Side-chain replacements in a nanobody against a YCII-related protein

The target is a YCII-related domain-containing protein from Actinomycetota.

Target sequence: MKYAMLIYGDDSQWVDLPGEEKVKLRAEEMPRWVALFEELQKADPDVSGHELDGRTTAKVVRVRDGERIVTDGPFAETKEVVGGVFLADLPDLDEAIRLASQIPVAEMGSIEIRPVVQ

Starting nanobody, numbered sequentially rather than by an antibody scheme: QVQLVESGGGSVQAGGSLRLSCAASGKTEDINLMGWFRQAPGKEREGVAALLLNGGFTYYADSVKGRFTVSLDNAKNTVYLQMNSLKPEDTALYYCAASVELFGINLKEDNFGYWGQGTQVTVSA

Computed backbone of the complex, before any changes:
Amino acid sequence: MKYAMLIYGDDSQWVDLPGEEKVKLRAEEMPRWVALFEELQKADPDVSGHELDGRTTAKVVRVRDGERIVTDGPFAETKEVVGGVFLADLPDLDEAIRLASQIPVAEMGSIEIRPVVQ
Amino acid sequence: QVQLVESGGGSVQAGGSLRLSCAASGKTEDINLMGWFRQAPGKEREGVAALLLNGGFTYYADSVKGRFTVSLDNAKNTVYLQMNSLKPEDTALYYCAASVELFGINLKEDNFGYWGQGTQVTVSA
């Protein structure tokens, strides 16, 4: 079954770190990302995913009574915003949960898992 | 903007070696990954190797593990691909690519936003 994994994070602690510290933290996480991508690609060779740009680049579009309304930023005022997405065909929800728990962001943010309508 | 220029392609007999270079210029501070892709005639472009620019990790396609090595010269903003024990099936147009996102480490070309023009590698039987 195909699942979407929506990666939600709060970058407030990240943005305050010195640049050298950010580079170090990213390098420390890379083995976990590599291992995760290897497992995802093994389960689904066509797995897709992207890192999204920061919350300040977001636009929200609504149409009310035929009128287009565009606002800046995420829909809700929350600490966590979507920062990445995966689409993967996985055996079941238990496997999706296991793999999502390995996403480094899951330790300080959240991973929302939702099956794609079949 | 980032510019990538490959060099070092050429012809070699099977069992031989070549070293490809990719020089990056422009706004390179945002690059997280650099990698190599190749496209043989009539085939889809495939990932070969990638390197995290902070020196942490490399990733290789199974078909080249043990034969190819990717490395970085930070002082020159240059990534190398050392290709040893070359086989005729390694014949392809080789592209350097760069990514600003981490999700390119699995060699998916969709995650790479900057591309060189390619350099030809031909391996004779």

All structures and binding effects here are model predictions, and experiments might show otherwise.

1. In the binder's CDR3 loop, E101 hydrogen-bonds to target H50 and the E51 backbone, L102 rests on target R26, M30 and W33, and K108 grazes target P45, D46 and V47. Which is predicted to bind more tightly, E101K/L102D/K108I or the starting design? The starting design, by far, so it remains the template, the best design so far. The candidate cannot be placed reliably on the target. Putting charged aspartate against a largely hydrophobic patch is a plausible cause, though the charge reversal beside it may also matter.

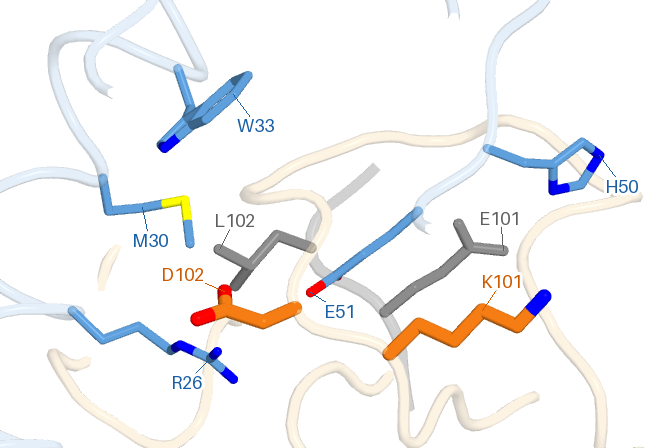
L102D and E101K laid onto the earlier pose near target R26, M30, W33, H50 and E51, with old side chains gray, new ones orange and target residues blue. Each close-up shows one of several predicted models, with close polar atoms joined by dashes; the text goes by what most predictions agree on, which may be fewer bonds.

2. Binder V100 has no lasting contact, while its neighbor E101 lies against target H50 and E51. Could you tell me whether V100R/E101N improves predicted affinity? Yes, greatly, and this candidate becomes the template. R100 forms a salt bridge with target D53, and N101 hydrogen-bonds to the backbone of target G49 and E51. Adding a positive charge and removing a negative one probably suits this acidic stretch, even though binder N111 loses its hydrogen bonds.

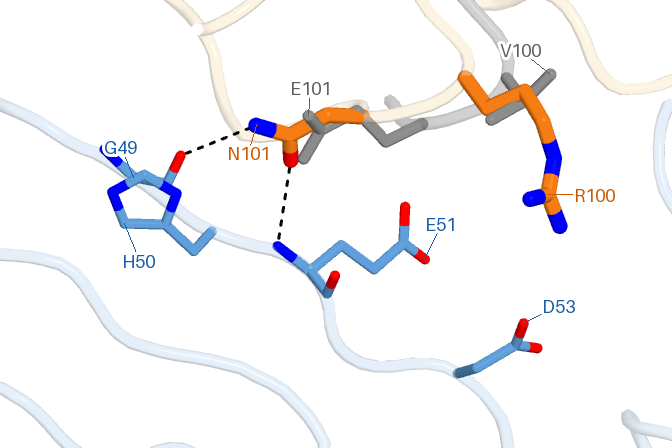
E101N and V100R beside target G49, H50, E51 and D53.

3. Binder N54 touches target M30, F103 fills a target pocket that includes I7, W33, F37 and F86, and N106 hydrogen-bonds to the target's V47 backbone. Is N54H/F103W/N106S harmful or helpful? Harmful, according to the prediction. H54 meets target A27 instead, W103 stays in the pocket but leaves target F37, and S106 makes no stable contact. The lost hydrogen bond or the bulkier ring could be responsible.

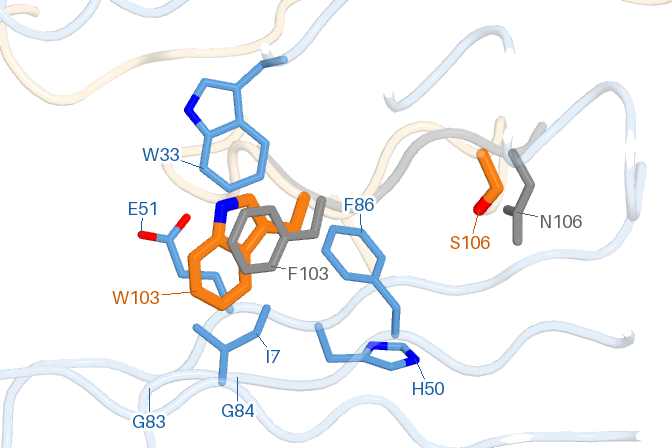
F103W and N106S with target I7, W33, H50, E51, G83, G84 and F86.

4. Binder N101 and N106 both hydrogen-bond to the target backbone, and I105 sits against target F37, L40 and V47 while its own backbone bonds to target Q41. Does modelled binding get worse or better with N101H/I105F/N106F? Worse, most likely. H101 touches target E51, F105 spreads to target F86, and F106 meets target V34 and F37, but the hydrogen bonds at these positions disappear. Extra hydrophobic contact seems a poor exchange for them.

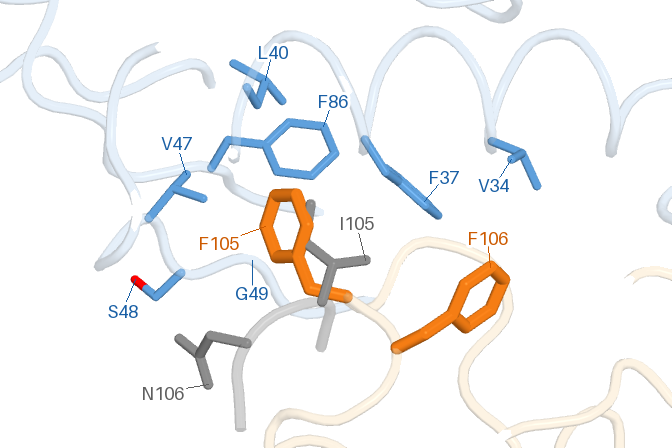
I105F and N106F among target V34, F37, L40, V47 and F86.

5. N54D/F103I/I105F alters the binder's contact with target M30, its pocket residue and its contact with target L40 and V47. Before I order it, is it expected to hurt binding? Yes, predicted binding suffers badly. D54 only skims target V23 and M30, I103 no longer reaches target I7 or G84, and F105 lacks the backbone bond to target Q41. A charge beside methionine and a poorer pocket fit may both contribute.

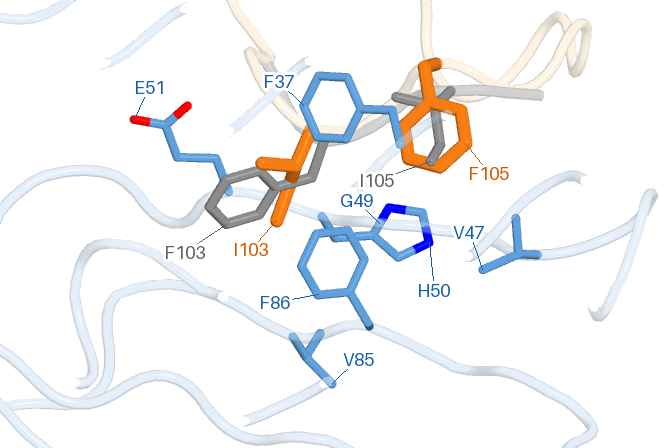
F103I and I105F with target F37, V47, G49, H50, E51 and F86.

6. Binder D30, in CDR1, has no regular partner, and Y59, in CDR2, leans on target Q41. Compare D30V/Y59H with the template: which binds more tightly in the model? Neither; they look about equivalent, and the template stays. V30 also finds no partner, while H59 keeps the contact and adds a hydrogen bond to target Q41. Such a bond may gain little when it competes with water.

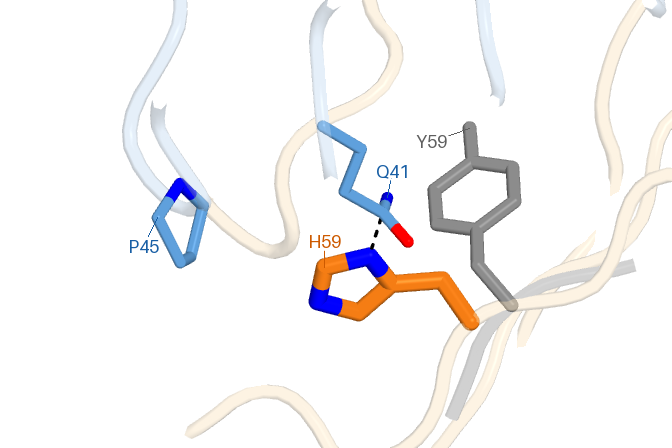
Y59H near target Q41 and P45.

7. Binder E29 touches target G19, F103 occupies the pocket, and N111 brushes target G49 and H50. Would you tell me whether E29F/F103L/N111Q improves computed affinity? Yes, it does, and all three replacements enter the template. F29 still touches target G19, Q111 remains peripheral, and L103 keeps target W33, G84 and F86 while giving up I7 and F37. Leucine may fit the pocket more comfortably, but the contacts do not clearly explain the gain.

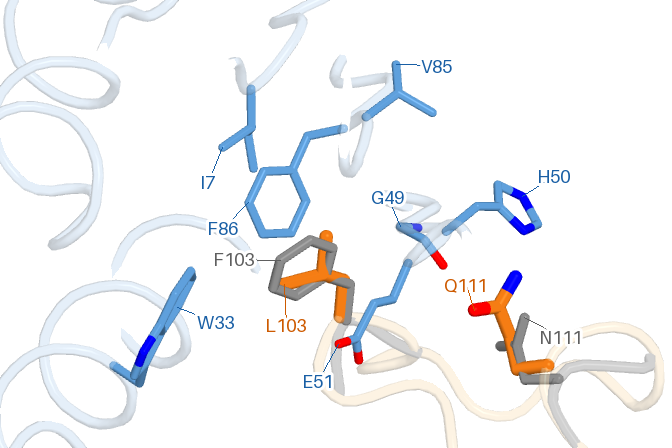
F103L and N111Q with target I7, W33, G49, H50, E51 and F86.

8. Binder D30 and L33 make no consistent contact, while F57 lies along a target helix at V34, F37, E38 and Q41. Is D30E/L33Y/F57W predicted to be harmful or helpful? Helpful, apparently, and it becomes the template. W57 covers the same residues and adds a hydrogen bond to target E38, which a phenylalanine ring cannot make. That is the likeliest reason, since E30 stays free and Y33 only grazes target F37, though no candidate isolates it.

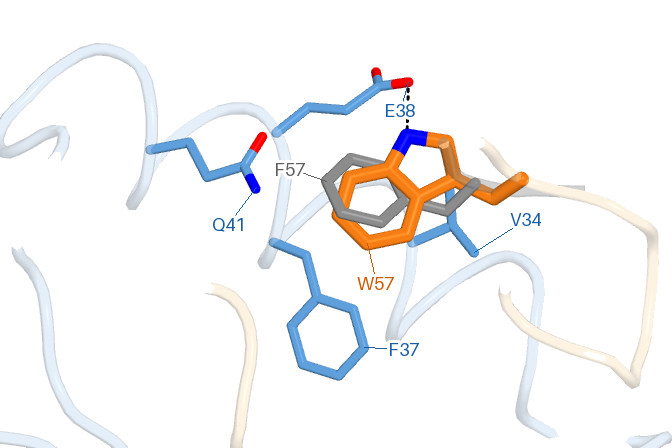
F57W against target V34, F37, E38 and Q41.

9. Binder F29 rests on target G19, and Y59 now only brushes target Q41. Can you tell me, please, whether predicted binding gets worse or better with F29H/Y59G? Worse, most likely. H29 scarcely reaches target V23, G59 has no stable contact, and binder W57 loses target F37 and trades its bond to E38 for one to Q41. The tyrosine may have been helping to position the tryptophan.

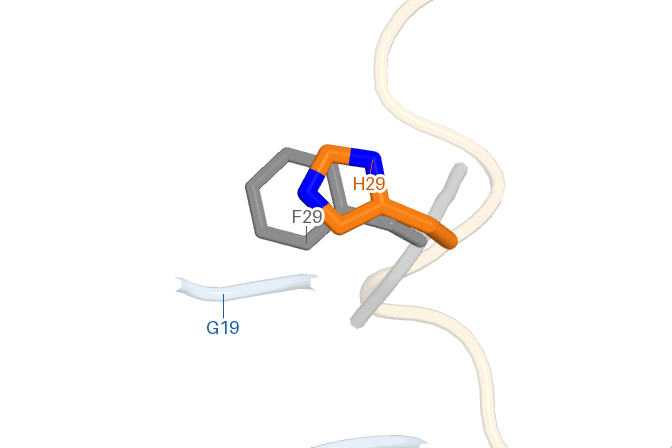
F29H near target G19.

10. F29N/Y33D replaces binder rings that touch target G19 and, faintly, F37. Before it goes on the order sheet, does it hurt binding? Yes, binding is predicted to suffer. N29 only skims target G19, E20 and V23, the new aspartate has no lasting partner, and binder W57 again loses its bond to target E38. These peripheral rings may support the interface indirectly.

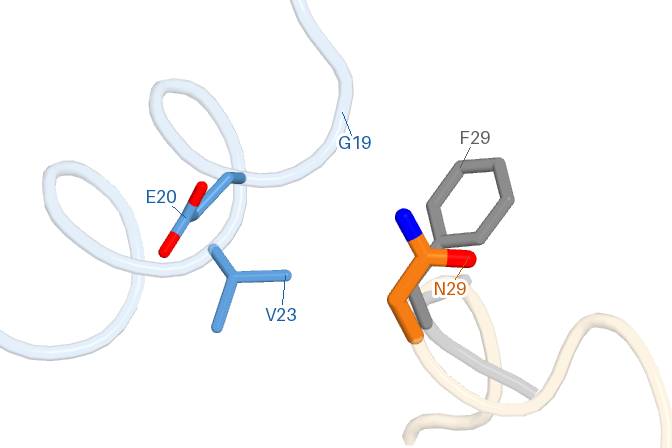
F29N near target G19, E20 and V23.

11. Binder L102 lies on target R26, M30, W33 and F37, with L103 next door in the pocket. Which is expected to bind more tightly, L102V/L103Y or the template? The template, by a wide margin. V102 falls short of target F37, Y103 reaches target I7, and binder W57 loses target F37 and E38. Valine may be too small, and tyrosine may crowd the pocket or bury its hydroxyl unfavorably.

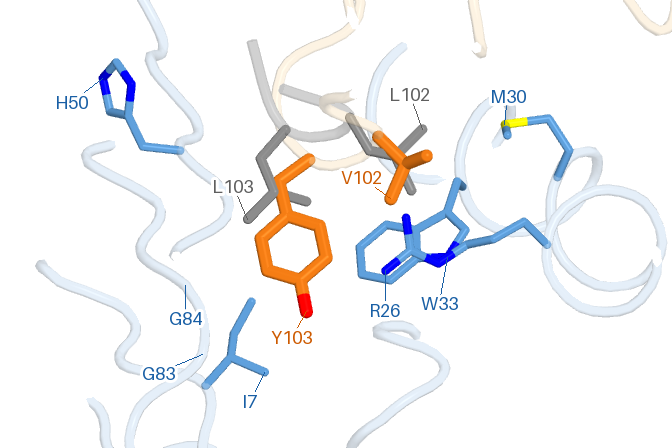
L103Y and L102V with target I7, R26, M30, W33, H50, G83 and G84.

12. Binder N54 touches target A27 and M30, adjoining the patch that binder L102 covers. Could you say whether N54L/L102F improves modelled affinity? Yes, it improves, and this candidate is the new template. L54 extends to target R26, while F102 keeps target M30, W33 and F37 and the backbone bond to E51. More hydrophobic surface around the target's methionine probably helps, although the two replacements cannot be separated.

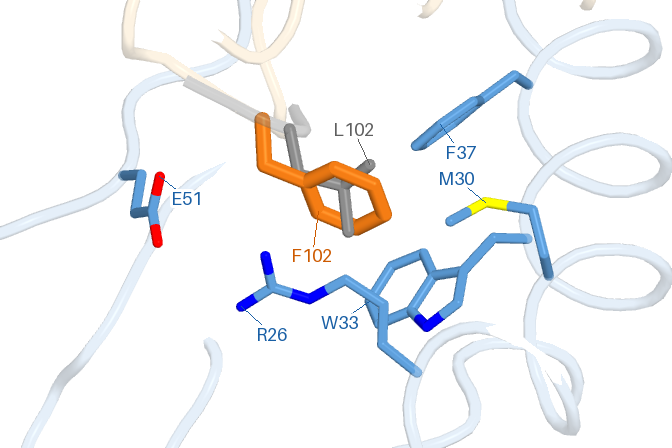
L102F among target R26, M30, W33, F37 and E51.

13. Binder F102 covers target M30, W33 and F37, and L103 nestles by target W33, G84 and F86. Is F102L/L103I harmful or helpful? Harmful, the model suggests. Both positions keep their partners, so their contacts alone do not explain it. Elsewhere, binder W57 loses its bond to target E38, and binder K108 its salt bridge to target D46. Losing the ring or moving the side-chain branch may subtly change how the binder sits.

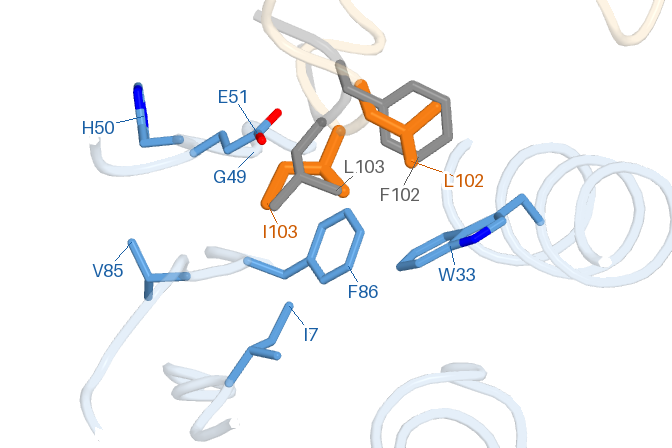
L103I and F102L with target I7, W33, G49, H50, E51 and F86.

14. Binder W57 lies along the target helix and bonds to its E38, while G104 just grazes target G49. Does computed binding get worse or better with W57M/G104T? Worse, most likely. M57 keeps target V34, F37 and E38 but loses Q41 and the hydrogen bond, and T104 gains no partner. The missing indole ring is a plausible cause, and threonine may also strain a loop shape that glycine allows.

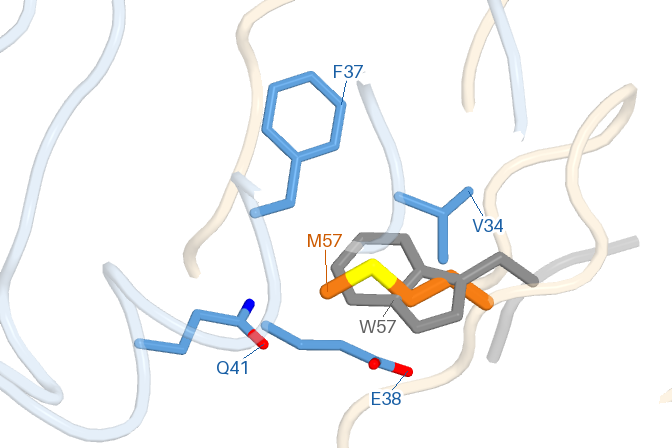
W57M against target V34, F37, E38 and Q41.

15. Binder Y33 brushes target F37, I105 sits against target F37, L40 and V47, and N106 bonds to the target's V47 backbone. Before I order Y33F/I105W/N106Y, does it hurt predicted binding? Yes, severely. The binder shifts: F33 meets target M30, W105 moves to target M30, V34 and F37, and Y106 touches target F37 and bonds to the G49 backbone. Binder L52 and L54 both leave target M30. The larger rings probably cannot fit the earlier arrangement.

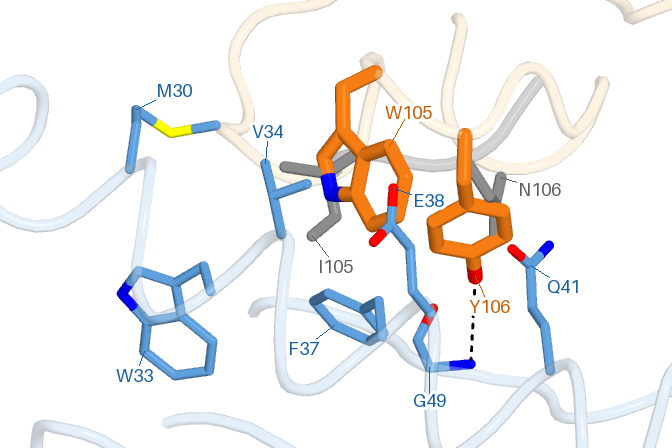
I105W and N106Y, with the old binder laid onto the new pose, near target M30, V34, F37, Q41 and G49.

The best design overall is candidate 12, which carries E29F/D30E/L33Y/N54L/F57W/V100R/E101N/L102F/F103L/N111Q. It has a confidently modelled interface and is predicted to bind far better than the starting design.

Final sequence: QVQLVESGGGSVQAGGSLRLSCAASGKTFEINYMGWFRQAPGKEREGVAALLLLGGWTYYADSVKGRFTVSLDNAKNTVYLQMNSLKPEDTALYYCAASRNFLGINLKEDQFGYWGQGTQVTVSA

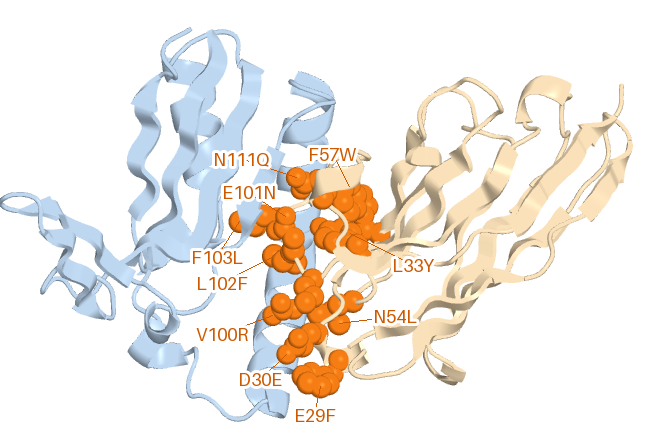
The final complex, with the target pale blue, the binder pale orange and side chains that differ from the start as orange spheres.

What does this target want from a binder? Replacements always come in groups here, so preferences at single positions are inferences. The predictions favor a CDR3 that combines hydrophobic packing with hydrogen bonds to the target backbone. Binder F102 covers target M30, W33 and F37, L103 fills the pocket by target W33 and F86, and I105 meets target F37, L40 and V47. On either side, asparagines at binder 101 and 106 bond to the backbone of target G49, E51 and V47. Arginine at binder 100 accompanies a large predicted gain, though its salt bridge to target D53 is not a steady feature of the final design. In CDR2, the predictions favor leucine at 54 near target M30 and tryptophan at 57 bonding to target E38.

They disfavor candidates with aspartate or valine at binder 102, with tryptophan, tyrosine or isoleucine at 103, or with aromatic rings at 105 and 106. They also disfavor giving up binder F29 together with Y33 or Y59, even though these rings touch little of the target.